# Tuning a minibinder against Yarrowia lipolytica TCTP

The starting design is an 85-residue helical minibinder that lays its third helix across a helical, lysine-rich face of the translationally-controlled tumor protein (TCTP) homolog from Yarrowia lipolytica. All structures and binding effects here are computed, not measured.

Target sequence: MIIFKDVISNDEMCSDAFEPKVVDNVVYEVDCTMIQVAEGDVDIGANPSAEDAEEGVDSDVQTVNNVVHSFRLQSTGFDKKSYLTYLKGYMKSIKNYLAENKPEEVENFEKGAQAYAKKIVANFKDFDFYTGESMDPDGMVALLNYREDGTTPYLIFWKHGIKEEKI

Starting binder: SRRGMSRREAVEEAARELLEDARELPRFVYEYYRGPHSLEEQYEGVLFYIDVMTWPYELTRRELEEVVRRVAERIYRLLEELFRQ

Structure prediction before any mutation:
Amino acid sequence: MIIFKDVISNDEMCSDAFEPKVVDNVVYEVDCTMIQVAEGDVDIGANPSAEDAEEGVDSDVQTVNNVVHSFRLQSTGFDKKSYLTYLKGYMKSIKNYLAENKPEEVENFEKGAQAYAKKIVANFKDFDFYTGESMDPDGMVALLNYREDGTTPYLIFWKHGIKEEKI
Amino acid sequence: SRRGMSRREAVEEAARELLEDARELPRFVYEYYRGPHSLEEQYEGVLFYIDVMTWPYELTRRELEEVVRRVAERIYRLLEELFRQ
């Protein structure tokens, strides 16, 4: 199994088990599914005795994105200004990483990320945002959108901000 | 940064790239500055937008202001065209 780690935070963001696809030579796109998970005792009533066993309780069952759940990605919020402020700092950090470790990729990253960022800004309302588990303020923020069918969620990770680790 | 590029070349190329998608700056300014903003706040917002959208050039404030100067007439004409409809 290959774990996709954030080069900045070292957070585990995704893996090859979720079949990431390279898009525009600048991101991984990962199709997701919605799953139900239990977060503890299913009882929301005042009496957790055996009498509550027959009462269906949805308070302890949540529908979640499978990738978000599996990697404990953390929901976060942005407006357009705060996102652009974050993104400028992030892109500079990845450029510096590439200049030191993969200098042949710097030009492709700069052009591809600039073009993709314009698409994000133009469609800003369509995206939700997730940090890695550590919530590192300088780390990658993954984006969530829906495919054109309106029902298939997908996550977007910056390809050049990922390091692969075999486990 | 763009390797081997002079600062003059960086400003020129940033202005050219901004103008390839020139309708977005007027739309951004309109959306971002809806509400009571001073002229100074509006100008700072324009510089901020340009700085982010031309990030590979790592422009200084002085260079960003030069980009604004180079594109201002074209942006003005695009705003007129956009709002004529």
């Amino acid at each position: 199994m290959i774990i996709f780690k954030d080069v900045i935070s070292n957070d585990e963001m995704c893996s090859d088990a979720f079949e990431p696809k390279v898009v525009d030579n600048v991101v991984y796109e990962v199709d997701c599914t919605m799953i139900q998970v239990a977060e503890g005792d299913v009882d929301i009533g005042a009496n957790p005795s055996a009498e509550d066993a027959e009462e269906g309780v949805d308070s302890d069952v949540q529908t979640v994105n499978n990738v978000v759940h599996s990697f404990r990605l953390q929901s976060t919020g942005f407006d357009k200004k705060s996102y652009l402020t974050y993104l400028k700092g992030y892109m500079k950090s990845i450029k510096n990483y590439l200049a030191e470790n993969k200098p042949e990729e710097v030009e492709n990253f700069e052009k591809g990320a600039q073009a993709y960022a314009k698409k994000i800004v133009a469609n800003f309302k369509d995206f939700d945002f997730y940090t890695g588990e550590s919530m590192d303020p300088d780390g990658m923020v993954a984006l969530l959108n829906y495919r054109e069918d309106g029902t298939t969620p997908y996550l977007i990770f910056w390809k050049h901000g990922i390091k692969e680790e075999k486990i | 940064s763009r390797r081997g590029m002079s600062r003059r070349e960086a400003v020129e190329e940033a202005a050219r790239e901004l103008l390839e998608d020139a309708r977005e700056l007027p739309r951004f300014v309109y959306e971002y500055y809806r509400g009571p903003h001073s002229l100074e706040e509006q100008y700072e917002g324009v510089l901020f937008y340009i700085d982010v959208m031309t990030w590979p050039y790592e422009l200084t404030r002085r260079e960003l202001e030069e980009v604004v100067r180079r594109v201002a007439e074209r942006i003005y004409r695009l705003l007129e065209e956009l709002f004529r409809q």

On binder helix 3, F48 and V52 cover target L84, D51 pairs with target K88, and M53 reaches target K118 and V121. Binder W55 rests against target M91, K95, F109 and E110, with its neighbor P56 against target E110 and Q114. Around the edges, binder helix 2 meets target K80 and K81, E17 on helix 1 hydrogen-bonds to target Q114, and loop residue E58 pairs with target K95.

Each variant is built on and compared with the current lead, initially this design.

## Helix 3 around positions 53 to 55

M53→S + T54→D is predicted to weaken binding to the target. Methionine lies against target K118 and V121, while threonine only grazes Q114. The variant has no reliable pose, so its contacts are unknown. Losing nonpolar surface and adding a charge are both plausible costs, but this pair cannot separate them.

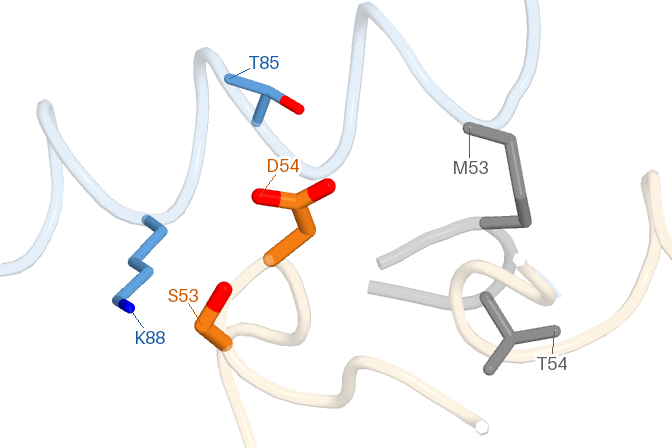
M53→S + T54→D near target T85 and K88, with the old binder overlaid on the new pose, old side chains gray, new ones orange and target residues blue. These views use one predicted model apiece and draw its polar contacts as dashes; the text goes by what most predictions agree on, which may be fewer bonds.

If we introduce W55→R, we can expect looser binding. Tryptophan offers a broad ring to target M91 and F109, whereas the arginine variant cannot be placed with confidence. A flexible, positive side chain probably suits that nonpolar patch poorly, especially beside target K95.

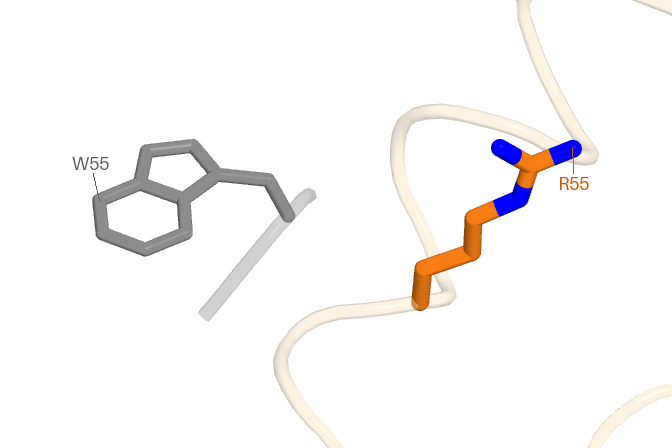
W55→R, with the old binder overlaid on the new pose and no target residue near enough to draw.

M53→F: essentially no change in predicted binding. Phenylalanine keeps the hydrophobic character that methionine brings to target V121, but the pose is too uncertain to say whether it makes the same contacts. M53 stays.

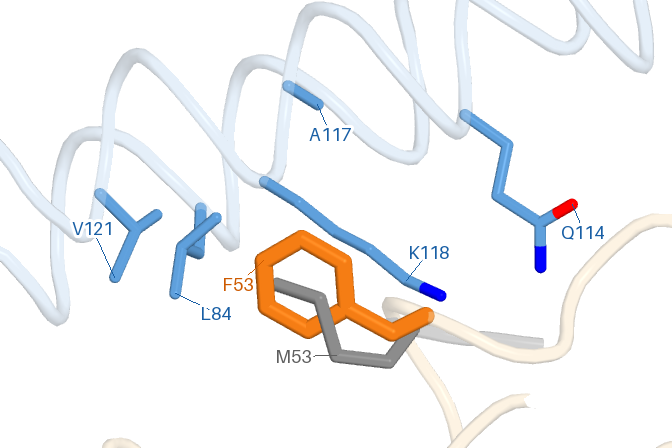
M53→F with target L84, Q114, A117, K118 and V121.

For M53→S + W55→Q, the computed result is weaker binding. Side chains that cover target V121 and M91, respectively, become smaller and polar, and no dependable pose emerges. Lost hydrophobic contact is the likely cause, though each mutation's share is unknown.

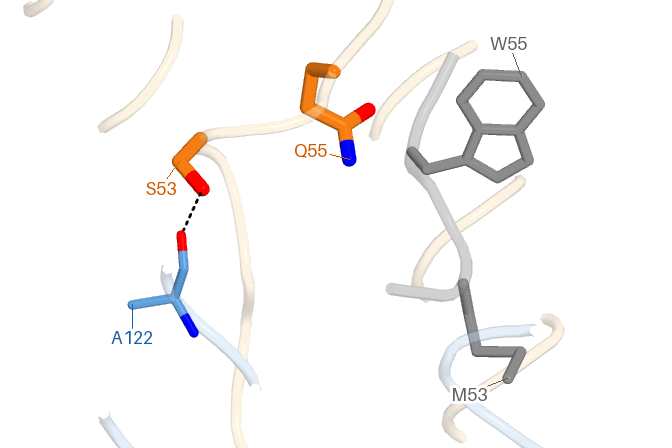
M53→S + W55→Q with target A122, the old binder overlaid on the new pose.

## Helix 1 beside target Q114

E17→Q leaves predicted binding about unchanged. The amide hydrogen-bonds to target Q114 as the carboxylate does, suggesting that this contact needs no charge. Elsewhere, binder R3 gains a salt bridge to target E107, while binder E58 loses its bridge to K95. The starting design remains the current lead.

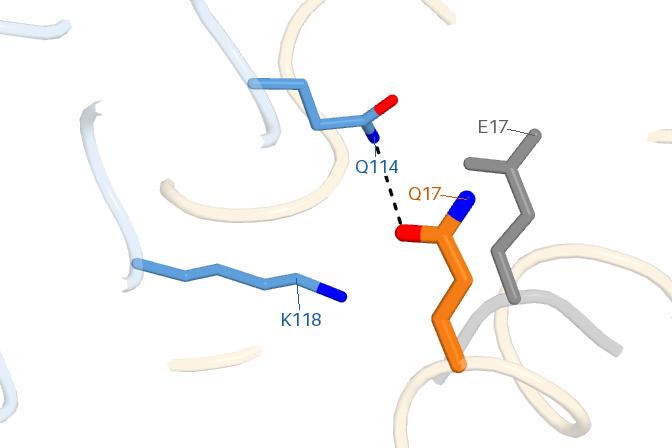
E17→Q with target Q114 and K118.

## Along the contact face of helix 3

If we introduce D51→E + W55→F, the prediction is tighter binding. The longer glutamate keeps the salt bridge to target K88. Phenylalanine still touches target M91 and E110, but trades K95 and F109 for A113 and Q114. A smaller ring may seat more easily, or the acid's extra reach may help. Neither is tested alone, and both enter the current lead.

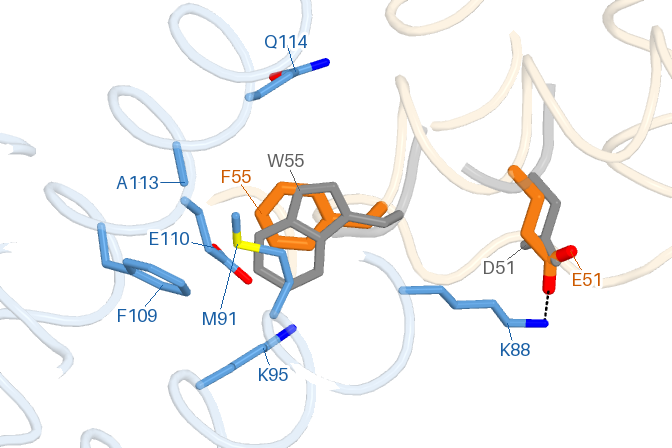
D51→E + W55→F with target K88, M91, K95, F109, E110, A113 and Q114.

F48→A: a better binder, as modelled. The ring lies on target L84 and T85, whereas alanine touches K88. Nearby, binder Y49 now reaches target L84, binder V52 reaches L87, and binder E51 switches its salt bridge from K88 to K92. Removing bulk seems to let the helix settle so that its other residues engage. A48 is carried forward.

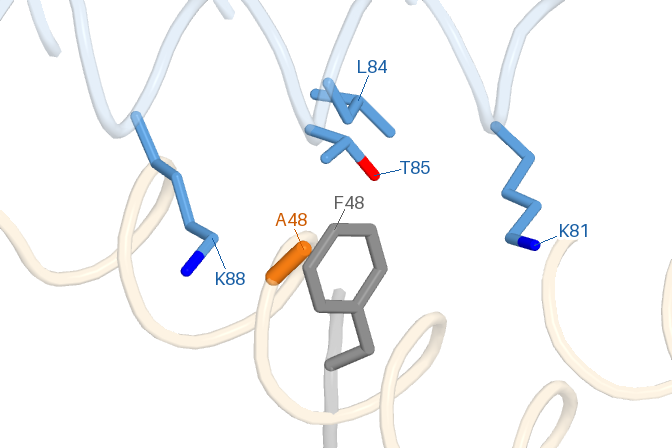
F48→A with target K81, L84, T85 and K88.

Computed on this newer background, M53→F gives weaker binding. The ring retains methionine's contacts with target K118 and V121 and adds A117, and the backbone hydrogen bond to Q114 survives. However, binder E17 loses its bonds to target Q114 and K118, and binder A48 leaves K88. The rigid ring may disturb this arrangement more than the starting one, where the same mutation is neutral. M53 stays again.

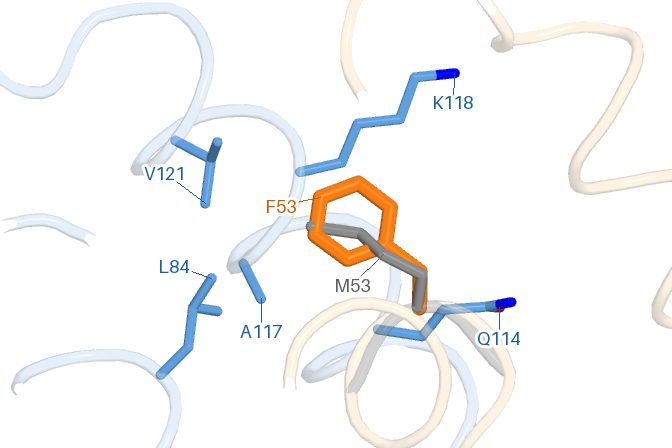
M53→F with target L84, Q114, A117, K118 and V121.

## The end of helix 3 and the adjoining loop

P56→E weakens predicted binding. Proline sits against target E110, K111 and Q114. Glutamate adds hydrogen bonds to Q114 but gives up E110, and binder E17 again loses Q114 and K118. The new bonds may merely replace existing ones, while an acid is probably unwelcome near target E110. Proline is kept.

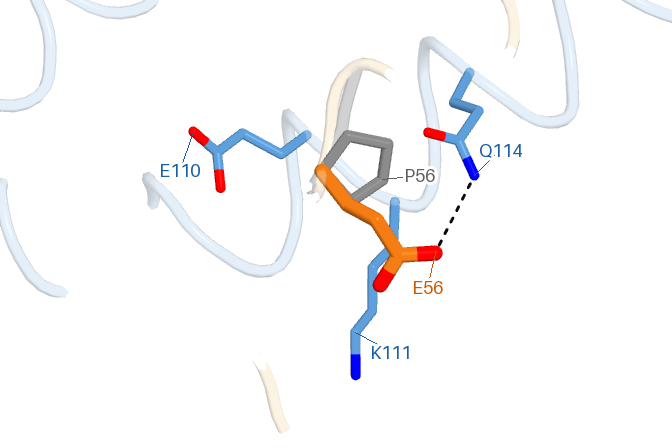
P56→E with target E110, K111 and Q114.

With E58→R, we can expect slightly tighter binding. In the current lead, this loop glutamate sits close to target E110, acid against acid. Arginine turns that into a salt bridge, but brings its own charge near target K95, which may explain the small gain. R58 joins the current lead.

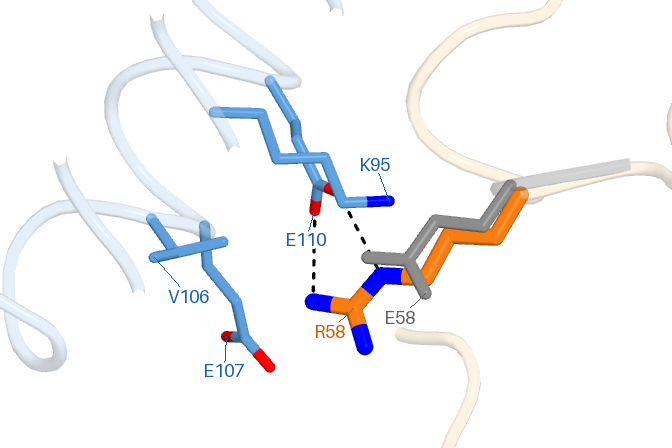
E58→R with target K95, V106, E107 and E110.

## Helix 3 and its flanks

A48→L + E51→A: a worse binder by prediction. Leucine extends the contact at position 48 from target L84 to T85 and K88, while alanine at 51 still touches K88 but cannot pair with K92. Binder Y49 and V52 also lose target L84 and L87, respectively. Both contacts appeared when position 48 shrank, so renewed bulk is a suspect, but so is the missing salt bridge.

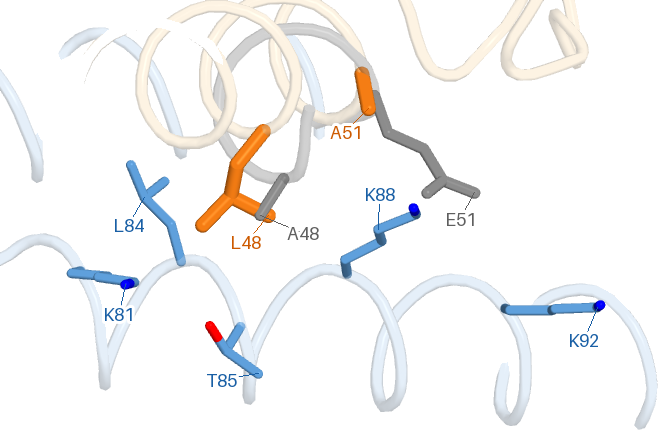
A48→L + E51→A with target K81, L84, T85, K88 and K92.

The computed effect of F55→Q is much weaker binding. In the current lead, the ring nestles among target M91, K92, K95 and E110; with glutamine, there is no trustworthy pose. An amide presumably cannot replace a ring against methionine and the hydrocarbon stems of those charged residues.

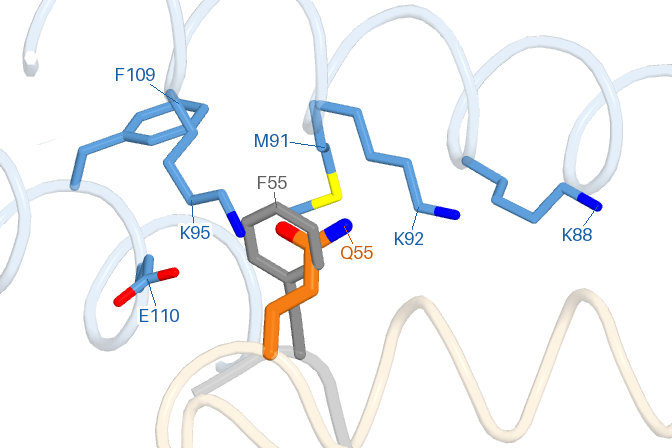
F55→Q with target K88, M91, K92, K95, F109 and E110.

Y43→F leaves modelled binding about where it is. Neither residue keeps a steady contact with the target from this part of helix 3, so the hydroxyl appears to matter little to the interface. The current lead retains tyrosine.

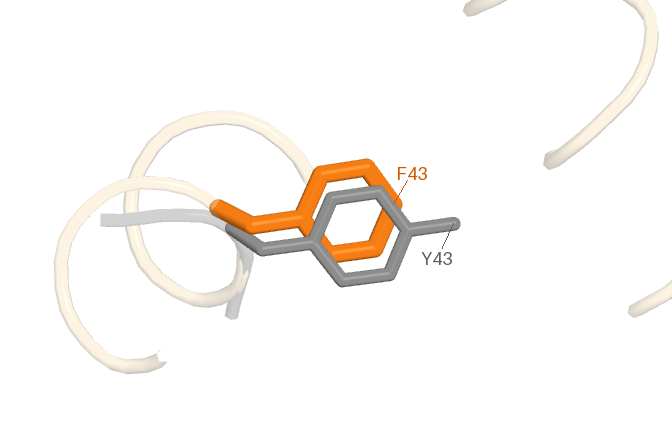
Y43→F, with no target residue near enough to draw.

If we introduce F55→L, the model points to looser binding. Leucine still meets target M91, K95 and E110 but misses K92, while binder V52 loses M91 and binder A48 loses L84. The penalty is milder than with glutamine, suggesting that hydrophobicity does part of the job and the ring's size or flatness adds to it.

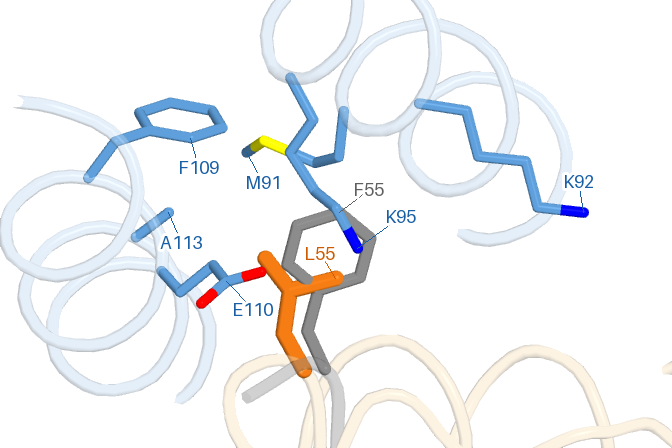
F55→L with target M91, K92, K95, F109, E110 and A113.

F55→D: a far worse binder in the prediction. No convincing pose remains to compare with the ring's contacts. Target K92 and K95 might look inviting for an acid, but aspartate would offer M91 little nonpolar surface and put a negative charge near target E110.

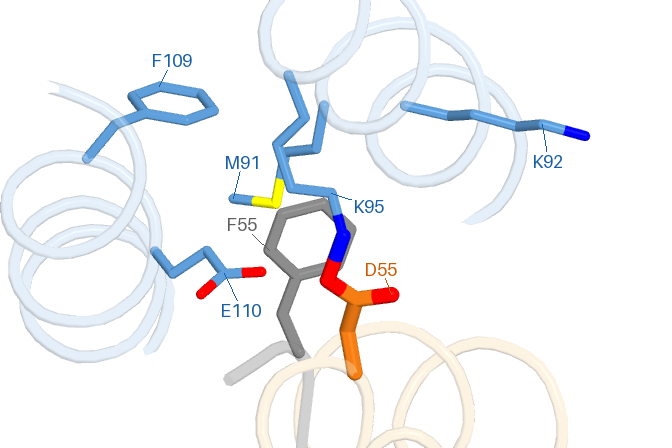
F55→D with target M91, K92, K95, F109 and E110.

For A48→Y + R58→W, computed binding is much weaker. Position 48 shifts from target L84 to K81. In the loop, tryptophan leans on target K92 and K95 and replaces the salt bridge to E110 with a hydrogen bond. The bridges from binder E17 to target K118 and binder E51 to target K92 also disappear, as does binder Y49's contact with L84. Either bulky residue could be displacing the binder, and the pair is dropped.

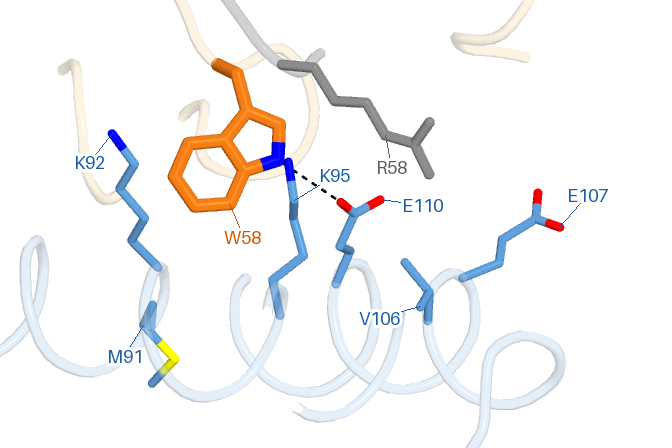
R58→W with target M91, K92, K95, V106, E107 and E110.

## What this target wants from a binder

The best design overall carries F48→A + D51→E + W55→F + E58→R. It is predicted to bind far better than the start, with moderate confidence in the modelled interface.

Its sequence: SRRGMSRREAVEEAARELLEDARELPRFVYEYYRGPHSLEEQYEGVLAYIEVMTFPYRLTRRELEEVVRRVAERIYRLLEELFRQ

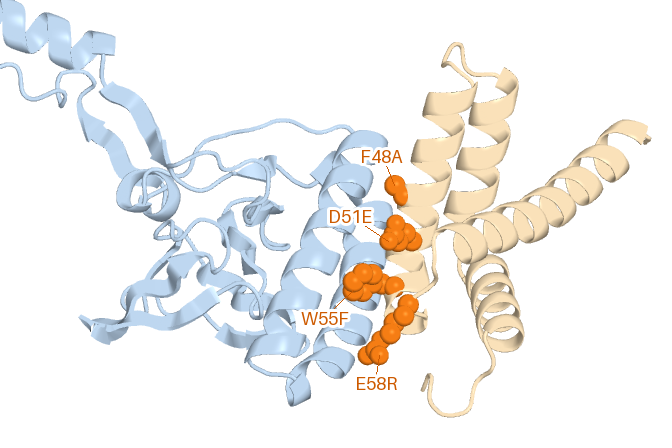
The whole final complex, with the target pale blue, the binder pale orange and side chains that differ from the start as orange spheres.

The predictions favor a helix that presents nonpolar side chains to target L84, L87, M91 and V121. Binder position 55 shows the clearest preference: an aromatic ring, with phenylalanine ahead of leucine and far ahead of glutamine or aspartate. Flexible methionine suits 53 and compact proline suits 56, while a small residue at 48 appears to let binder Y49 and V52 reach the target.

Around that core, the favored design matches charges locally: binder E51 with target K92, binder E17 and D21 with target K118, and, for a slight gain, binder R58 with target E110. The predictions argue against polar or charged residues at 55, glutamate at 56 and, less certainly, bulk at 48. They also favor judging the whole interface, since a larger side chain can gain contacts of its own while its neighbors lose theirs.